Designing a minibinder against a RES domain protein

An arginine sits on a target loop, close to a valine and an isoleucine, offering a positive charge right beside an oily patch. The target is a RES domain-containing protein from Desulfobacterales, and the binder is a helical minibinder of 68 residues. Every structure and change in binding here is a model's prediction, not an experimental observation.

Target sequence: MEIASYRIVKQRHVASAFDGEGARRNGGRWNSSGIPLVYTSESLALCCLEIFVHLPSYKLLQEYVYIVVQFDSDLVTDAEISKGWDSRPVSRSSQSIGNQWVRDGKSPVLKVPSVIIPDGSNYLLNVGHPDFSKIRIGEPMPMSFDPRLLKG

Starting binder: SKAEDYMYIMADFFVMSGGSDEEDLEEFLEMMRMVMKNMGFSDEEIEEAAELFRKVYKSMRENGNWDV

The predicted pose of the binder on its target:
Amino acid sequence: MEIASYRIVKQRHVASAFDGEGARRNGGRWNSSGIPLVYTSESLALCCLEIFVHLPSYKLLQEYVYIVVQFDSDLVTDAEISKGWDSRPVSRSSQSIGNQWVRDGKSPVLKVPSVIIPDGSNYLLNVGHPDFSKIRIGEPMPMSFDPRLLKG
Amino acid sequence: SKAEDYMYIMADFFVMSGGSDEEDLEEFLEMMRMVMKNMGFSDEEIEEAAELFRKVYKSMRENGNWDV
């Protein structure tokens, strides 16, 4: 079964969109710093509704592009999620889940829940995994939707 | 607070959108301020959220986590 997910980046970051450096430098909800991963969303539209509709101008939206990522569902590990994964600040237990998944090398993709999209998921990509080459990465596409969705 | 809660959502988006260095951080904070203003947060709430975001960013780089 084919899964699609979305990498959303600034235009200036297109060349580095899949090198995993942002997550390696900064960590994220699902990894400590030091681990190169790529975070992608299951839904471009829901990310737009949670974030981009609040932008004051369409011009700011145009600084972003999205890249469709496609892979077979056989490449996906579903994370075993503990209580408090959505804590603020991020818990070390959620970061340990991603850290362990990378160490174990079980799969090139990990499915985790999203705080951005209620009841939605993110897909983490292990760029160092041998099966990463089976993930299909599309061309960058402009962020484009009806400007009347923006306030102003 | 609602402003703090939204700041943490924006922090997840910073990582998801390829945020990496201090230039990325400053650019993102400018966008976050504009978004939060449009959502109706006060200037005081926005600046407190921006300050918290900077502390989270510093902790990530120094300690490898979001603890502040």

That arginine is the target's Arg29, and it pairs with Asp12 in the binder's first helix. The second helix runs past the target's Arg12 and His54, and the third lies near its Asn26. Mutations always refer to the binder, and each variant is compared with the incumbent, the leading design at that point.

What does Phe13Asp + Gly64Val do? It brings a large predicted loss, with no reliable placement of the binder. Phe13 lies among the target's Ile8, Ile51, Phe52, Tyr64 and Ile116, where burying a charge is probably costly. Valine may also strain the loop around binder Gly64, so the blame cannot be assigned.

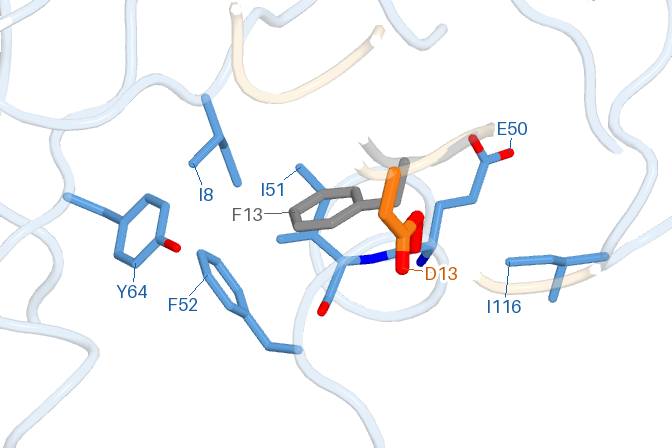
Phe13Asp near the target's Ile51, Phe52 and Ile116, with the old side chain gray, the new one orange and target residues blue. Only one of the repeated predictions is pictured each time, with dashes for its possible hydrogen bonds; the text goes by what most predictions agree on, which may be fewer bonds.

How does Ser17Thr + Arg61Lys fare? Predicted binding is essentially unchanged. Threonine's extra methyl group reaches the target's Ile8 and Tyr64, but Phe13 loses Ile8, so this may be just a trade. Lys61 eases away from the like charge of the target's Arg25.

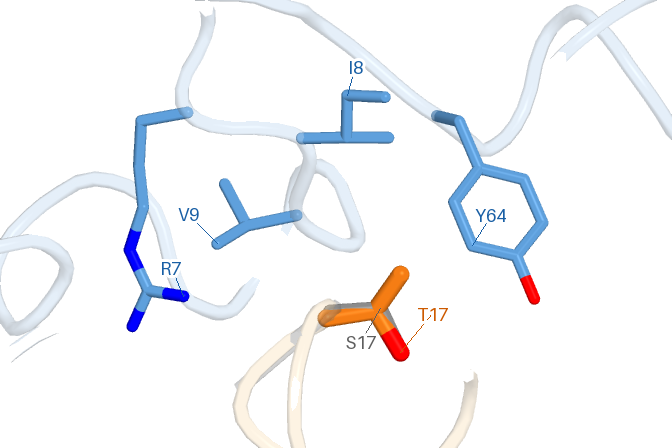
Ser17Thr with the target's Ile8 and Tyr64.

What about Met39Lys + Tyr57Trp? It scores about level with the incumbent. Lysine's long stem rests against the target's His54 as methionine did, and Trp57 hydrogen-bonds to the target's Asn26 where tyrosine simply leaned on it.

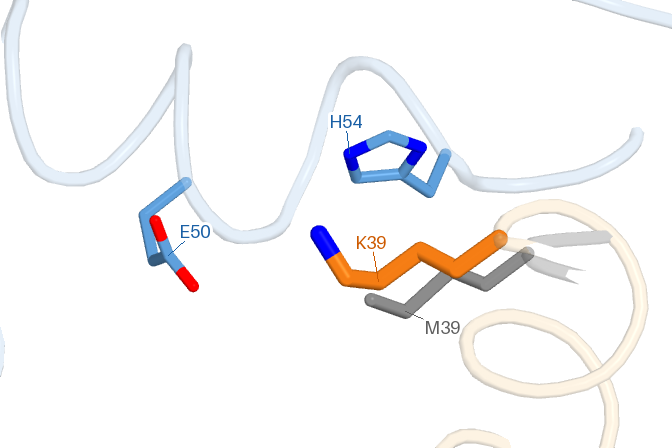
Met39Lys with the target's Glu50 and His54.

Does Ile9Val + Ser20Glu change anything? Predicted binding hardly moves. Val9 settles against the target's Ile116. Glu20 keeps the backbone hydrogen bond to the target's Asn26 and adds a salt bridge to Arg25, but it also approaches Asp19, whose negative charge may cancel the benefit.

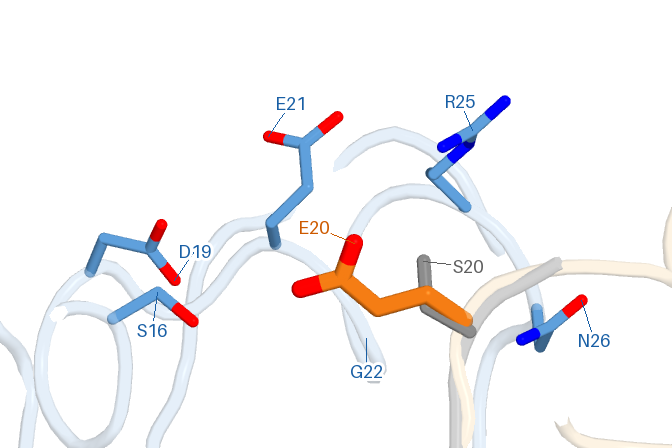
Ser20Glu with the target's Asp19, Arg25 and Asn26.

What happens with Ile9Arg + Arg61Lys? Predicted binding is reduced. Arg9 forms a salt bridge with the target's Glu50 and a hydrogen bond to the Val115 backbone, yet it brings charge to a spot bordered by Ile51 and Ile116. Since Lys61 appeared earlier without apparent harm, Arg9 is the likelier cause.

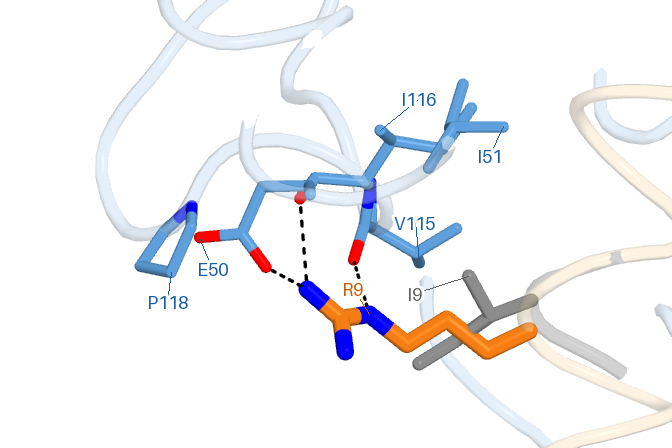
Ile9Arg with the target's Glu50, Val115 and Ile116.

And Glu4Arg + Ser17Thr? This is a predicted gain, and the variant becomes the incumbent. Thr17 again meets the target's Ile8 and Tyr64, while Arg4 grazes its Pro89, where glutamate had no lasting contact. Thr17 gave no gain alongside Lys61, which hints at a role for Arg4, though so light a touch explains little.

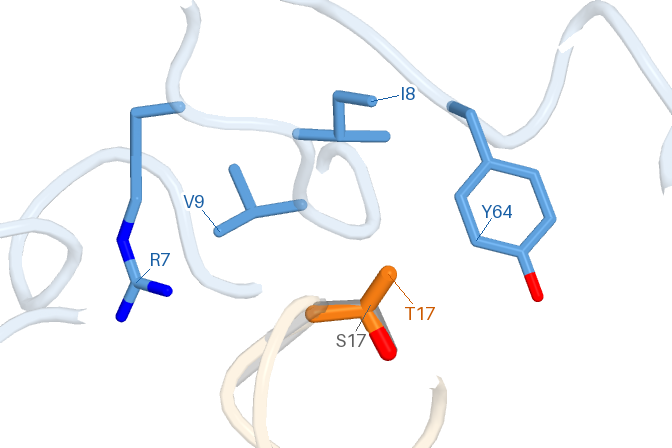
Ser17Thr with the target's Arg7, Ile8, Val9 and Tyr64.

Where does Asp5Ser + Asp24Phe land? It scores below the new incumbent. Ser5 gives up the salt bridge to the target's Arg88. Phe24 still touches the target's His13 but loses the hydrogen bond to it and the salt bridge to Arg12. Both mutations remove an acid facing an arginine, and either could account for the drop.

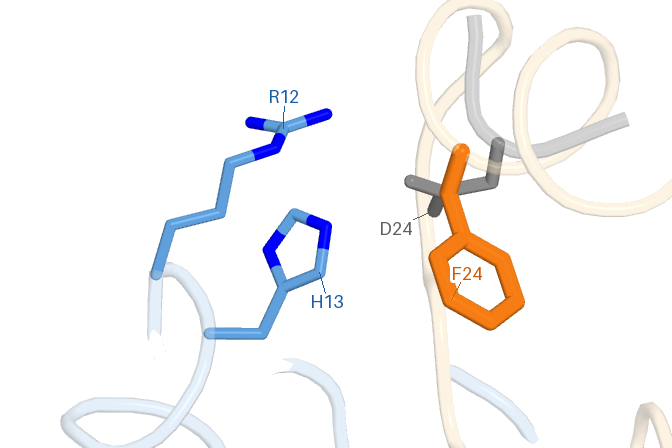
Asp24Phe with the target's Arg12 and His13.

What comes of Asp12Tyr + Gly64Ala? The predicted loss is large, and the model cannot settle on a binding arrangement. Asp12 pairs with the target's Arg29 while tucked against Val115 and Ile116, a role that suits a bulky, neutral ring poorly. Binder Gly64, whose backbone hydrogen-bonds to the target's Gln95, is also replaced and may share the blame.

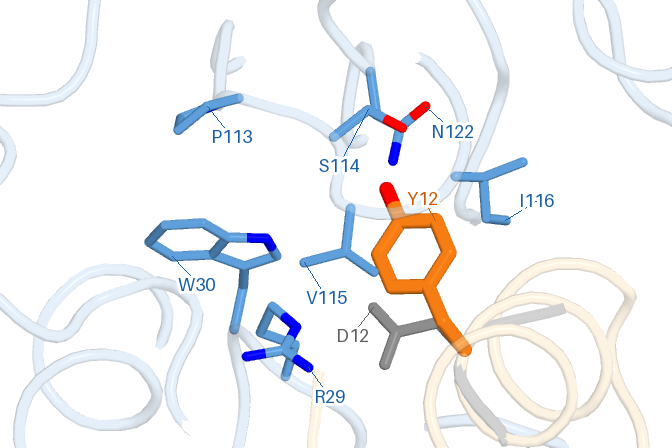
Asp12Tyr laid onto the earlier design's pose, with the target's Arg29, Val115 and Ile116.

How about Met10Phe + Asp21Ser + Glu23Phe + Arg61Gln? It scores far below the incumbent. Phe10 keeps methionine's contact with the target's Ile51, and Phe23 only brushes its His13. Ser21 and Gln61 gain hydrogen bonds to the target's Asp19 and Asn26, respectively. The first helix loses some contact with the target's Arg88, Ile116 and Arg29, but the contacts single out no culprit.

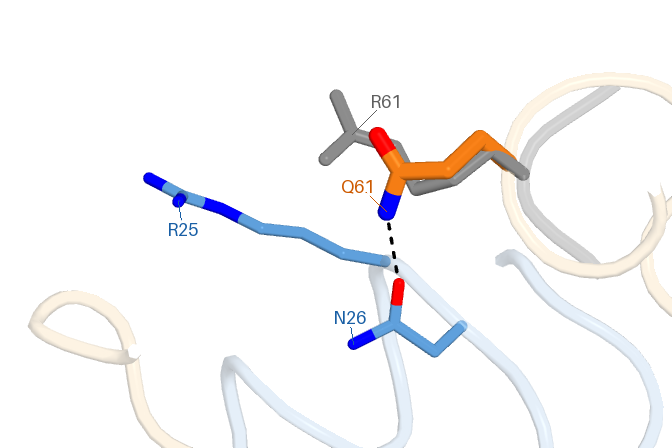
Arg61Gln with the target's Arg25 and Asn26.

What is the effect of Arg4Gln + Asp12Asn + Gly19Ser + Met39Arg? Predicted binding is sharply reduced. Asn12 resembles aspartate in shape but lacks its charge, and the salt bridge to the target's Arg29 disappears. Ser19 loses the backbone bond to the target's Asn26, and Gln4 has no lasting contact. Together these apparently outweigh Arg39's new bonds to the target's Glu50 and His54.

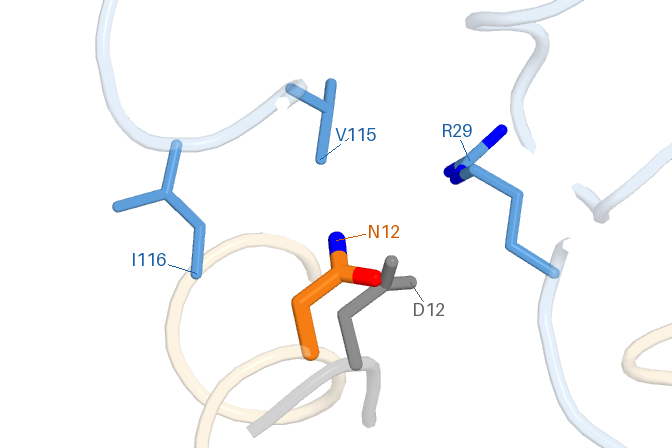
Asp12Asn with the target's Arg29, Val115 and Ile116.

How does Asn38Gln + Met39Trp compare? The result is a predicted loss. Both larger side chains touch the target's His54, but Gln38 lacks asparagine's hydrogen bond to that residue's backbone. Perhaps the extra carbon spoils the geometry, or tryptophan's bulk shifts the fit, since first-helix contacts fall away too.

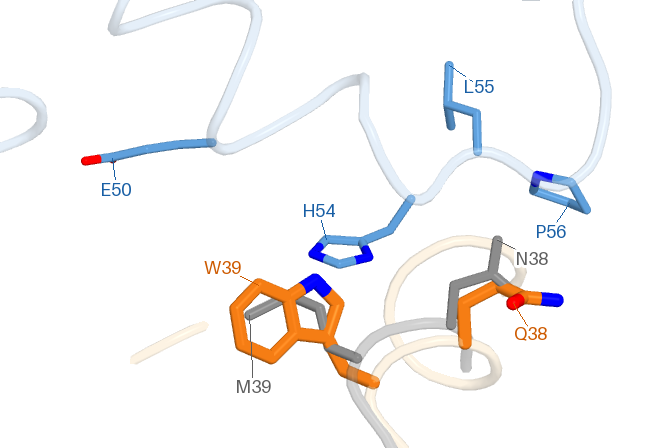
Asn38Gln + Met39Trp with the target's His54, Leu55 and Pro56.

What does Met16Tyr + Trp66Leu bring? Predicted binding is reduced. Tyr16 keeps the backbone bond to the target's Arg7 and adds a hydrogen bond to Asn122, but leaves Ile116. Leu66 loses tryptophan's hold on the target's Gly28 and Val90. Binder Phe13 also slips off Phe52 and Ile116, suggesting a disturbed fit.

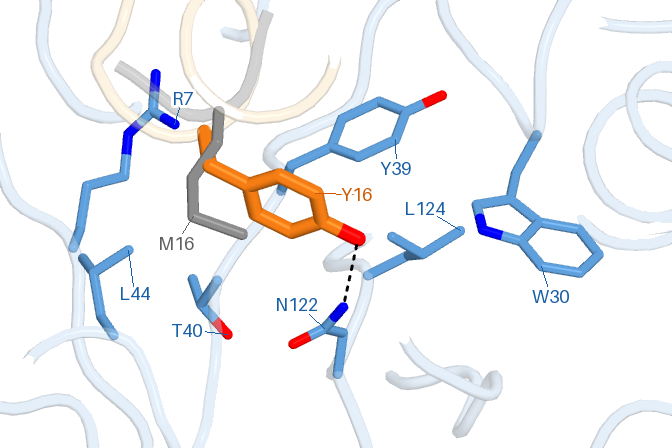
Met16Tyr with the target's Arg7, Tyr39 and Asn122.

Does Phe13Trp + Arg61Lys make a difference? It scores about the same as the incumbent. Trp13 keeps the target's Ile51, Phe52 and Ile116, reaches Ile8 and Cys47, and hydrogen-bonds to Tyr64, while Lys61 bonds to Asn26. The pocket seems to accept a larger ring, though binder Ile9, Met10 and Met16 lose contacts in exchange.

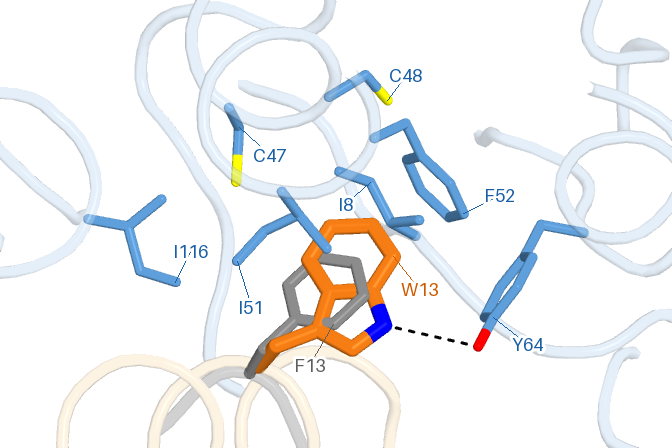
Phe13Trp with the target's Ile51, Phe52, Tyr64 and Ile116.

What follows from Ile9Met + Ala11Met + Glu23Arg + Met31Phe? Predicted binding is improved, and this variant takes over as incumbent. Phe31 extends methionine's contact with the target's Leu55 to Ile51, Phe52 and Tyr64, while Met9 adds Ile51 and Val115 to its Ile116 contact. Fuller coverage of this oily surface is a plausible cause, though no mutation is tested alone. Met11 has no lasting target contact, and Arg23 lies against the target's Arg12 despite their like charges.

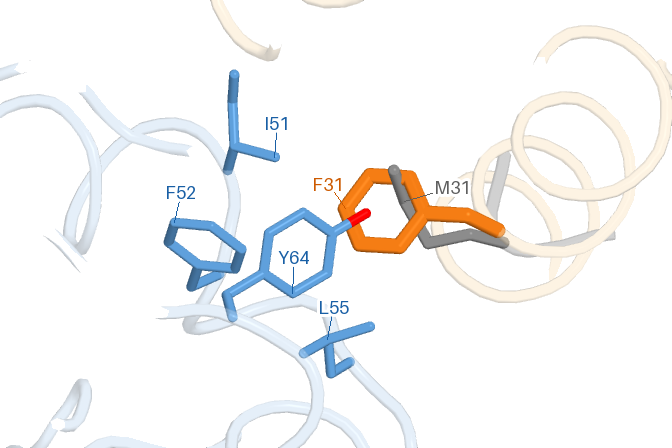
Met31Phe with the target's Ile51, Phe52, Leu55 and Tyr64.

What about Leu25Ala + Phe28His? It scores above the incumbent and replaces it. Neither second-helix position holds a steady target contact before or after, so direct contacts do not explain the predicted gain. Binder Asp5 regains its salt bridge to the target's Arg88, possibly through a small change in how the helices sit.

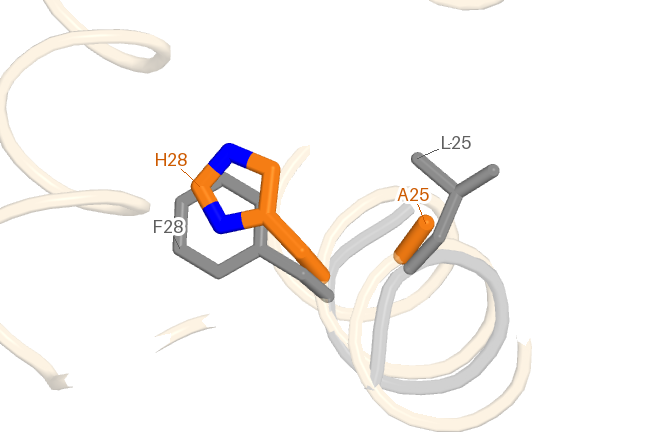
Leu25Ala + Phe28His, with no target residue close enough to be drawn.

How does Arg4Glu + Asp12Phe turn out? The predicted loss is large, and the binder shifts position. Phe12 abandons the target's Arg29 for Leu44 and Cys47, while staying against Ile116. Glu4 loses the hydrogen bond that Arg4 now makes to the target's Arg88 backbone, and binder Asp5 loses its salt bridge there. New oily contacts apparently cannot replace these polar ones.

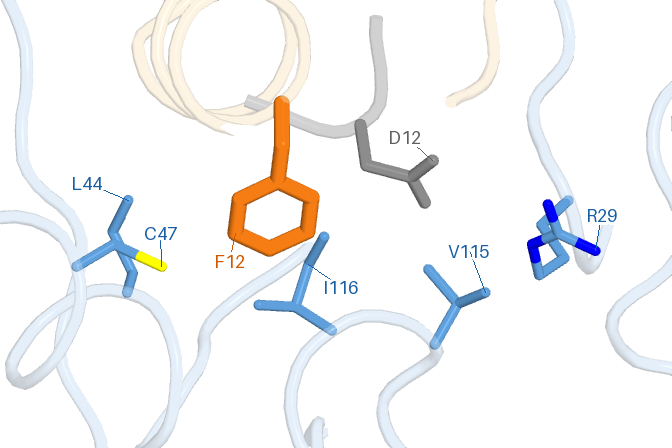
Asp12Phe with the target's Arg29, Leu44, Cys47 and Ile116.

The best design overall carries Glu4Arg + Ile9Met + Ala11Met + Ser17Thr + Glu23Arg + Leu25Ala + Phe28His + Met31Phe. It scores far above the start in predicted binding, with a confidently modelled interface.

Final binder: SKARDYMYMMMDFFVMTGGSDERDAEEHLEFMRMVMKNMGFSDEEIEEAAELFRKVYKSMRENGNWDV

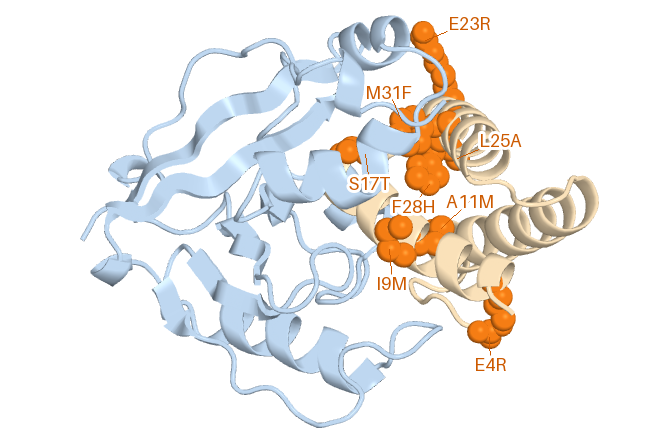
The final complex, with the target pale blue, the binder pale orange and side chains that differ from the start as orange spheres.

What does this target want from a binder? The predictions favor a hydrophobic center covering its Ile51, Phe52, Leu55 and Ile116. In the binder, that means an aromatic ring at 13 and, in the leading design, methionine at 9 and 16 and phenylalanine at 31. Variants that put a charge at 9 or 13 score lower.

Around that center, the predictions favor acids facing the target's basic residues. Binder Asp12 against Arg29 is the clearest case: every variant replacing it suffers a large predicted loss, though always alongside other mutations. Asp5 meets the target's Arg88, and Asp24 and Glu27 meet its Arg12. On thinner evidence, the predictions also favor keeping binder Arg4, Gly19, Asn38, Gly64 and Trp66. Avoid giving up these charge pairs and backbone bonds for bulk, and do not assume that an extra salt bridge or hydrogen bond will improve predicted binding.